Target, putative pterin-4-alpha-carbinolamine dehydratase from Rhodospirillum rubrum: MTDRLDDPALDRQLADHPDWTITSARTALTRSFGFKDFSEAFGFMARVALEAQAQDHHPDWSNSYNRVDITLSTHDSGGLSAKDFALAKAIDRIVG
Starting antibody Fv, heavy chain (H:) and light chain (L:), each numbered sequentially: VH: QVQLVQSGAEVKKPGSSVKVSCKASGGLASIGRLSWVRQAPGQGLEWMGGIDLIDGTINYAQKFQGRVTITADESSAYMELSSLRSEDTAVYYCATNRKYDIYYAFKYWGQGTLVTVSS VL: DIQMTQSPSTLSASVGDRVTITCRASQNINDELAWYQQKPGKAPNLLIYKADLLRTGVPSRFSGSGSGTEFTLTISSLQPDDLATYYCQQSYSGWTFGQGTKVEVK

All structures and binding outcomes here are predictions computed from models of the target and binder together; none has been measured.

## Trial 1: H:Arg98, H:Tyr100 and H:Asp101

Problem: What happens when three residues of the CDR-H3 loop change together, with H:Arg98 to Asn, H:Tyr100 to Met and H:Asp101 to Glu?

Solution: Predicted binding is strongly reduced, and the starting design remains the best design so far. There, H:Arg98 forms a salt bridge with target Asp19, H:Tyr100 lies against target Phe33, Phe35 and Val95, and H:Asp101 pairs with target Arg31. The variant has no reliably modelled pose, so its new contacts are unknown. A likely factor is that neutral Asn cannot replace the charge pairing of Arg with Asp19, but the three swaps are not separated.

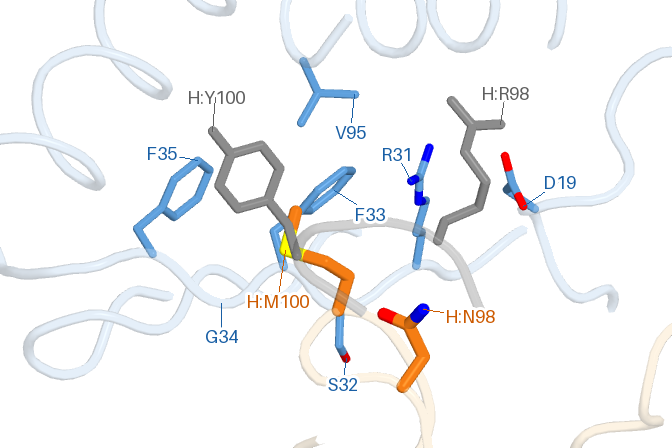
Close-up of H:Arg98 to Asn and H:Tyr100 to Met, old side chains gray and new ones orange, with target residues including Asp19, Phe33, Phe35 and Val95 in blue. The close-ups each come from a single predicted structure, whose polar contacts are dashed; the discussion ignores those that don't recur across predictions.

## Trial 2: H:Tyr103, H:Tyr108 and L:Arg55

Problem: Can CDR-H3 do without two of its tyrosines? This variant takes H:Tyr103 to Gly and H:Tyr108 to Val, along with L:Arg55 to Lys in CDR-L2.

Solution: Predicted binding is reduced, so the variant is set aside. Before the swaps, H:Tyr103 touches and hydrogen-bonds target Ser32, H:Tyr108 hydrogen-bonds target Asp19, and L:Arg55 has no lasting contact. The model cannot place the variant with confidence. Gly and Val side chains cannot form hydrogen bonds, which may explain part of the loss.

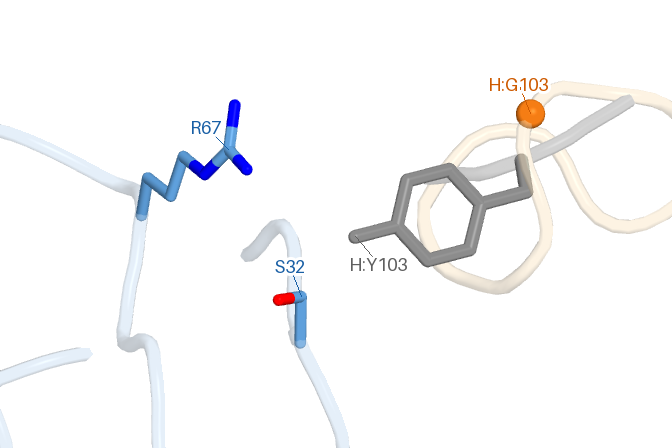
Close-up of H:Tyr103 to Gly, with the variant laid onto the earlier design's pose, near target Ser32 and Arg67.

## Trial 3: H:Arg98, H:Ile102 and L:Thr56

Problem: How does the interface take H:Arg98 to Tyr and H:Ile102 to Asp in CDR-H3, with L:Thr56 to Ser in CDR-L2?

Solution: Predicted binding is strongly reduced, and the best design so far is unchanged. In it, H:Arg98 pairs with target Asp19, H:Ile102 rests on target Ser32, Phe33 and Arg67, and L:Thr56 touches target Leu14 and hydrogen-bonds the backbone of Trp20. No dependable pose emerges for the variant. Placing a charged Asp where greasy Ile met Phe33 is one plausible cost, though the swaps came as a set.

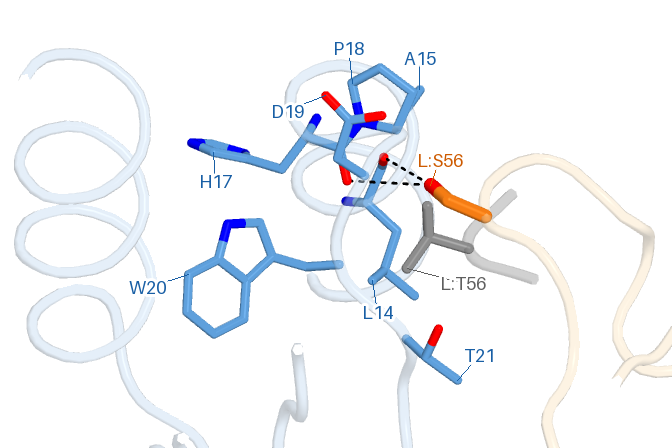
Close-up of L:Thr56 to Ser, with target residues including Leu14, Trp20 and Thr21.

## Trial 4: H:Lys107, L:Leu54 and L:Arg55

Problem: Do residues at the edge of the contact area matter? The swaps are H:Lys107 to Ala in CDR-H3, and L:Leu54 to Ile and L:Arg55 to Ser in CDR-L2.

Solution: Predicted binding is reduced, and the variant is not carried forward. The original contacts are thin: H:Lys107 only grazes target Asp19, L:Leu54 grazes target Thr21, and L:Arg55 holds nothing steadily. With the variant's pose uncertain as well, the contacts do not explain the result.

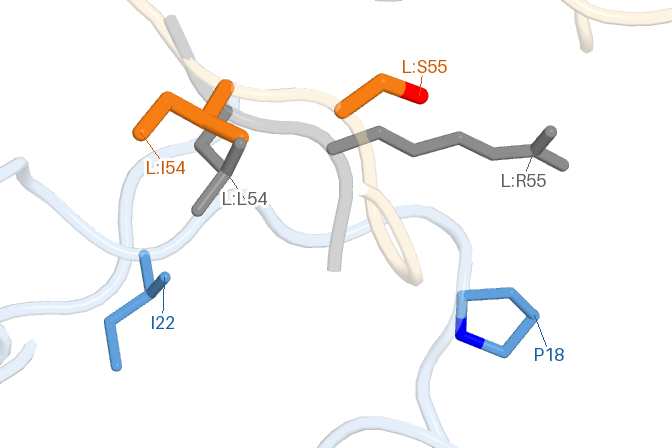
Close-up of L:Leu54 to Ile and L:Arg55 to Ser, near target Pro18 and Ile22.

## Trial 5: H:Ser30, H:Tyr108 and L:Arg55

Problem: Target Asp19 is acidic, so would a basic residue at position 108 suit it? This variant combines H:Tyr108 to Arg with H:Ser30 to His in CDR-H1 and L:Arg55 to Thr.

Solution: Predicted binding is reduced, and the earlier design stays in place. H:Tyr108 hydrogen-bonds Asp19 there, while H:Ser30 has only a faint contact with target Gly96 and L:Arg55 has none that lasts. Opposite charge looks attractive on paper, but the variant's pose is too uncertain to show whether Arg reaches Asp19. The cause stays open.

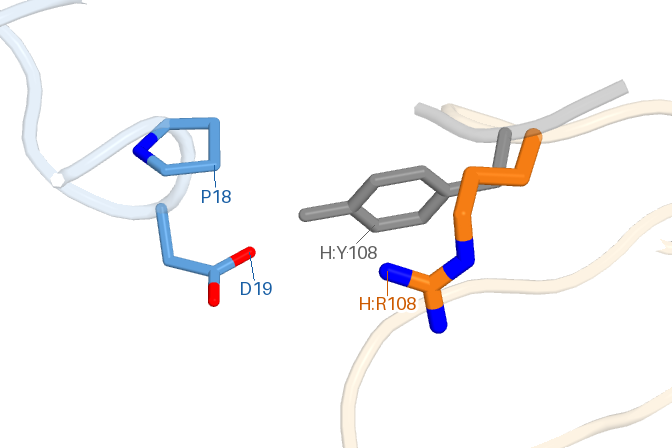
Close-up of H:Tyr108 to Arg, near target Pro18 and Asp19.

## Trial 6: H:Leu28, H:Asp55 and H:Ile102

Problem: What do larger aromatic side chains do here? H:Asp55 to Phe in CDR-H2 and H:Ile102 to Tyr in CDR-H3 are joined by H:Leu28 to Lys in CDR-H1.

Solution: Predicted binding is improved, and this variant becomes the best design so far. H:Phe55 now lies against target Phe35 and Lys36, where Asp had no steady contact. H:Tyr102 keeps the contacts of Ile with Ser32, Phe33 and Arg67, and adds Gly34 and a backbone-to-backbone hydrogen bond with Ser32. H:Lys28 touches nothing. The pose shifts, costing H:Tyr108 its hydrogen bond to Asp19 and L:Thr56 its contact with Leu14. The added aromatic surface probably helps, but no single swap can claim the gain.

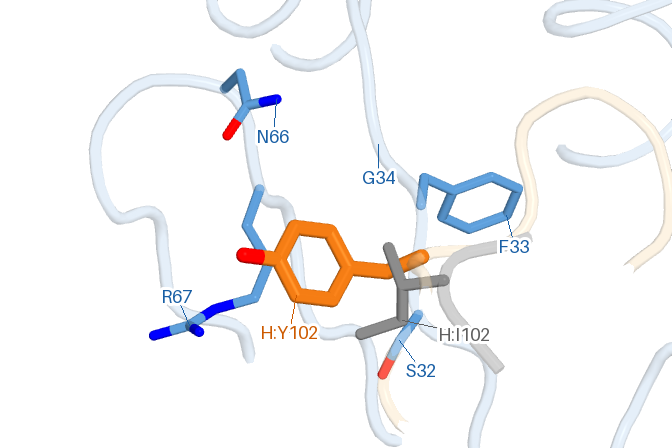
Close-up of H:Ile102 to Tyr, with target residues including Ser32, Phe33, Gly34 and Arg67.

## Trial 7: H:Ile31, H:Leu53 and H:Tyr103

Problem: What if polar or charged residues enter all three heavy-chain loops, with H:Ile31 to Lys in CDR-H1, H:Leu53 to His in CDR-H2 and H:Tyr103 to Lys in CDR-H3?

Solution: Predicted binding is strongly improved, and the variant is carried forward. Yet none of the new side chains holds a steady target contact. Nor did H:Ile31 or H:Leu53 before, and H:Tyr103 had only brushed target Asn66 in the shifted pose. Nearby, H:Ile54 gains contact with target Lys36, while H:Phe55 loses Phe35 and H:Tyr104 loses hydrogen bonds to Arg67 and Asp69. These contacts do not account for so large a gain.

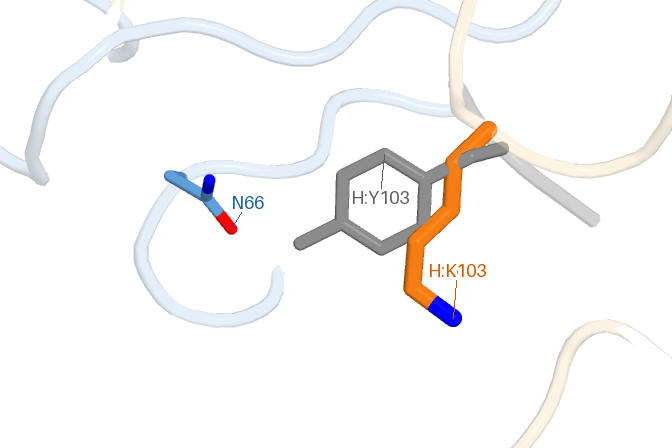
Close-up of H:Tyr103 to Lys, near target Asn66.

## Trial 8: H:Arg98, H:Asp101 and L:Leu54

Problem: Can bulk and grease replace charge in CDR-H3? The swaps are H:Arg98 to Trp and H:Asp101 to Val, with L:Leu54 to Val in CDR-L2.

Solution: Predicted binding is strongly reduced, and the best design so far holds its place. Its H:Arg98 pairs with target Asp19, and its H:Asp101 pairs with target Arg31 despite lying near the like-charged Asp19. L:Leu54 makes only light contact with Thr21 and Ile22. The variant's pose is unreliable, but Trp and Val carry no charge, so losing both salt bridges is a reasonable explanation.

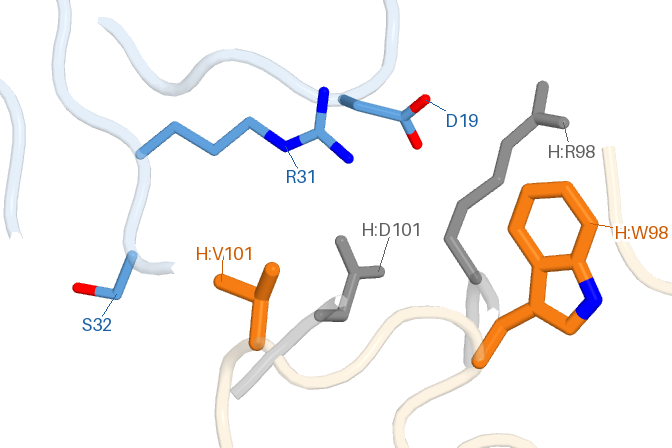
Close-up of H:Arg98 to Trp and H:Asp101 to Val, near target Asp19, Arg31 and Ser32.

## Trial 9: H:Ile54, H:Lys103 and H:Tyr104

Problem: Does it matter which of two neighbors in CDR-H3 is the tyrosine and which the lysine? H:Lys103 to Tyr and H:Tyr104 to Lys exchange them, while H:Ile54 to Leu alters CDR-H2.

Solution: Predicted binding is improved, and this variant is now the best design so far. H:Tyr103 touches target Ser32 and Arg67 and hydrogen-bonds Arg67, whereas Lys had no steady contact there. H:Lys104 gives up the contact Tyr made with Ser32. H:Leu54 moves from Lys36 to greasy Phe35. Tyr can offer both an aromatic face and a polar group to Arg67, a likely advantage at 103, though the swaps are not tested apart.

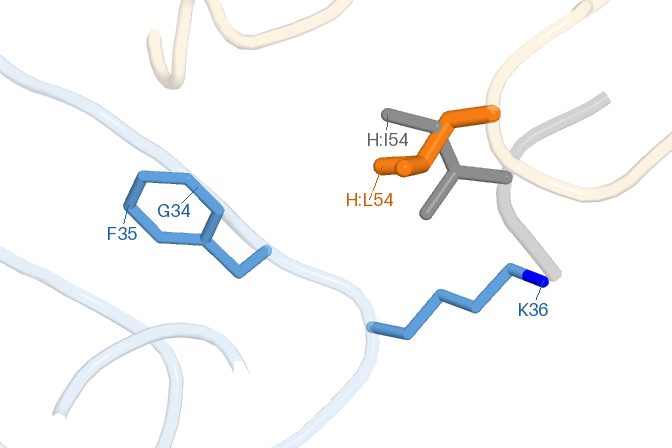
Close-up of H:Ile54 to Leu, near target Gly34, Phe35 and Lys36.

## Trial 10: H:Tyr103, L:Tyr49 and L:Thr56

Problem: How much freedom does the light-chain side have? L:Tyr49 to Arg, in the framework, and L:Thr56 to Asp, in CDR-L2, come with H:Tyr103 to Thr.

Solution: Predicted binding is strongly reduced, and nothing is carried forward. In the best design so far, L:Tyr49 touches and hydrogen-bonds target Thr21, L:Thr56 meets Leu14 and hydrogen-bonds the backbone of Trp20, and H:Tyr103 engages Ser32 and Arg67. The variant cannot be placed reliably. A charged Asp probably suits the greasy Leu14 less well than Thr, but the other swaps may matter as much.

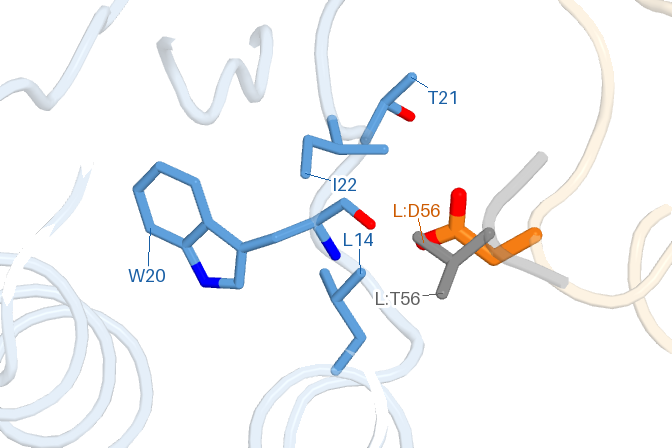
Close-up of L:Thr56 to Asp, near target Leu14, Trp20, Thr21 and Ile22.

## Trial 11: H:Phe55, H:Arg98 and H:Asp101

Problem: Will close relatives do? H:Phe55 to Tyr and H:Arg98 to Lys are mild changes, and H:Asp101 to Ser keeps a small polar side chain.

Solution: Predicted binding is strongly reduced, and the variant is dropped. This time the pose can be read. H:Lys98 keeps both the contact and the salt bridge with target Asp19. H:Tyr55 has only faint contacts where Phe lay against Lys36, and H:Ser101 loses the salt bridge with Arg31. Since Ser has no charge to offer Arg31, that loss is a likely contributor, though not an isolated one.

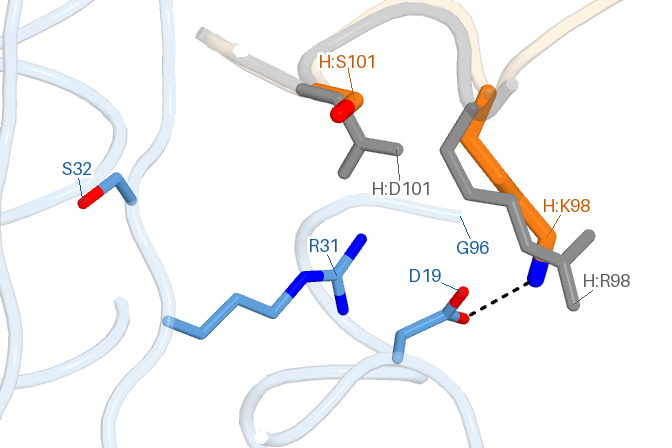
Close-up of H:Arg98 to Lys and H:Asp101 to Ser, near target Asp19, Arg31, Ser32 and Gly96.

## Trial 12: H:Ser30, H:Asp52 and L:Asn30

Problem: Can residues away from the target still matter? The swaps are H:Ser30 to Asn in CDR-H1, H:Asp52 to Asn in CDR-H2 and L:Asn30 to Asp in CDR-L1.

Solution: Predicted binding is reduced, and the previous design is kept. None of the three positions has a steady target contact before or after. The one recorded change is elsewhere: H:Tyr103 no longer lies against target Arg67. Why these swaps would cause that is not clear from the contacts.

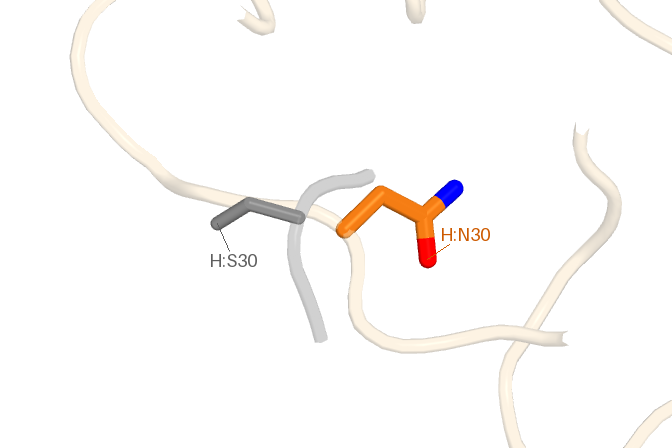
Close-up of H:Ser30 to Asn, with no target residue close enough to be drawn.

## Trial 13: H:Tyr102, H:Tyr103 and H:Tyr108

Problem: Target Arg67 is basic, so could an acid beside it replace aromatic contact? H:Tyr102 to Asp is combined with H:Tyr103 to Asn and H:Tyr108 to Arg.

Solution: Predicted binding is strongly reduced, and the best design so far stands. H:Asp102 does form a salt bridge with Arg67 and keeps its backbone hydrogen bond with Ser32, but loses contact with Gly34. H:Asn103 holds nothing steadily, and H:Arg108 barely reaches Asp19, which Tyr had hydrogen-bonded. H:Lys107 also loses its salt bridge with Asp19. One new charge pair apparently does not repay the lost tyrosine contacts.

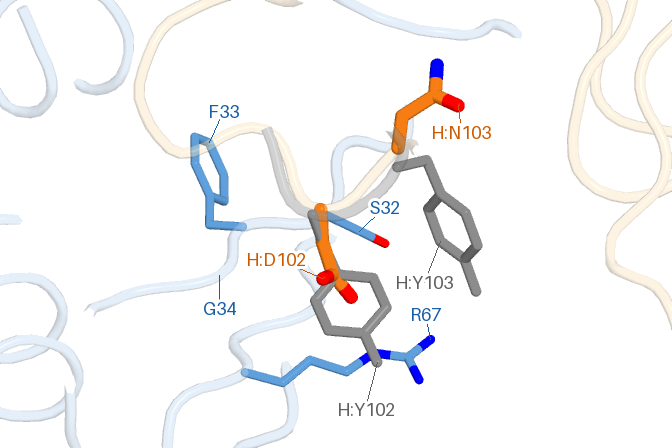
Close-up of H:Tyr102 to Asp and H:Tyr103 to Asn, near target Ser32, Phe33, Gly34 and Arg67.

## Trial 14: H:Arg98, H:Tyr102 and L:Leu53

Problem: Is the hydroxyl of H:Tyr102 needed? H:Tyr102 to Phe removes it, alongside H:Arg98 to Asn and L:Leu53 to Ile in CDR-L2.

Solution: Predicted binding is reduced, and the variant is not adopted. H:Phe102 keeps every listed contact of Tyr, and L:Ile53 settles more firmly on target Thr21. H:Asn98, however, has a hydrogen bond to Asp19 in place of a salt bridge. Hydrogen bonds from H:Tyr108 to Asp19 and from L:Thr56 to the Trp20 backbone also vanish. Losing the positive charge at 98 is the likelier cost, but the hydroxyl's role remains unsettled.

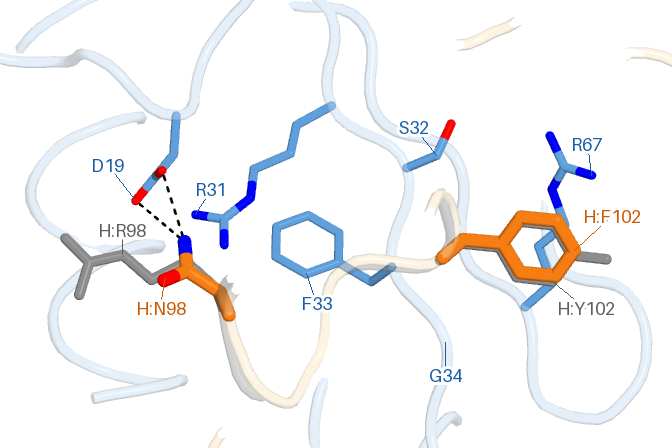
Close-up of H:Tyr102 to Phe and H:Arg98 to Asn, with target residues including Asp19, Ser32, Phe33 and Arg67.

## Trial 15: H:Lys99, H:Asp101 and H:Tyr108

Problem: What if H:Asp101 keeps its approximate size but loses its charge? H:Asp101 to Asn is joined by H:Lys99 to Leu and H:Tyr108 to His.

Solution: Predicted binding is strongly reduced, and the swaps are not kept. Beforehand, H:Asp101 pairs with target Arg31, H:Tyr108 hydrogen-bonds Asp19, and H:Lys99 only skims Gly34. The variant has no trustworthy pose. Neutral Asn cannot form the salt bridge with Arg31, a plausible part of the loss.

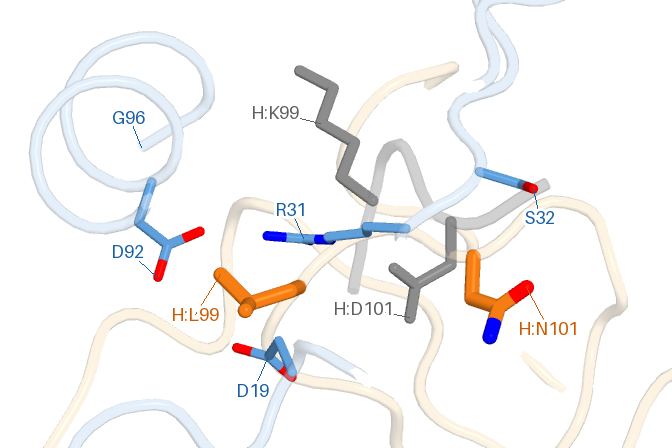
Close-up of H:Asp101 to Asn and H:Lys99 to Leu, with the variant laid onto the earlier design's pose, near target residues including Asp19, Arg31 and Gly96.

The overall best is the variant from trial 9, with predicted binding strongly improved over the start: VH: QVQLVQSGAEVKKPGSSVKVSCKASGGKASKGRLSWVRQAPGQGLEWMGGIDHLFGTINYAQKFQGRVTITADESSAYMELSSLRSEDTAVYYCATNRKYDYYKAFKYWGQGTLVTVSS VL: DIQMTQSPSTLSASVGDRVTITCRASQNINDELAWYQQKPGKAPNLLIYKADLLRTGVPSRFSGSGSGTEFTLTISSLQPDDLATYYCQQSYSGWTFGQGTKVEVK

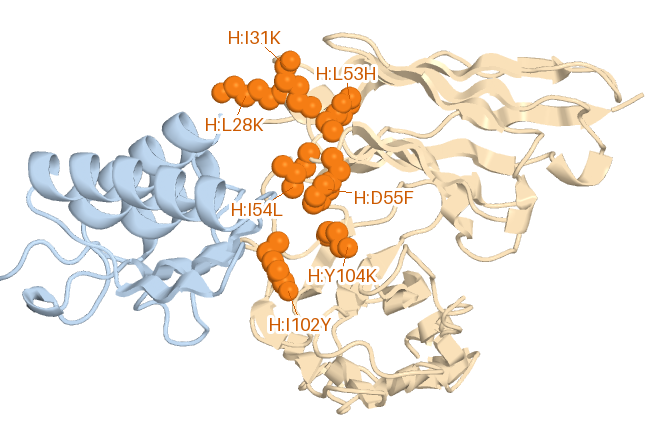
The whole final complex, with the target pale blue, the binder pale orange, and the side chains that differ from the start shown as orange spheres.

## What this target wants from a binder

The predictions favor a CDR-H3 that matches the target's charges and covers its strand. At H:98, Arg opposite Asp19 is favored; Asn, Tyr, Trp and Lys all appear in weaker variants, though never alone. At H:101, Asp opposite Arg31 is favored over Glu, Val, Ser and Asn, with the same caveat.

Around Ser32, Phe33 and Arg67, aromatic side chains look best. Tyr at H:102 came in with a gain, while Asp there fell in both its variants, even with a salt bridge to Arg67. Tyr at H:103 is favored over Gly, Thr and Asn, although Lys was accepted in one improved variant. Tyr at H:108, near Asp19, is favored over Val, Arg and His.

In CDR-H2, greasy Leu54 and Phe55 suit Phe35 and the neighboring Lys36. On the light chain, the predictions favor keeping Tyr49 by Thr21 and Thr56 by Leu14 and Trp20. The main things to avoid are removing charge at H:98 or H:101 and placing an acid at H:102 or L:56. Because swaps always came in threes, each lesson is a lead to test one swap at a time.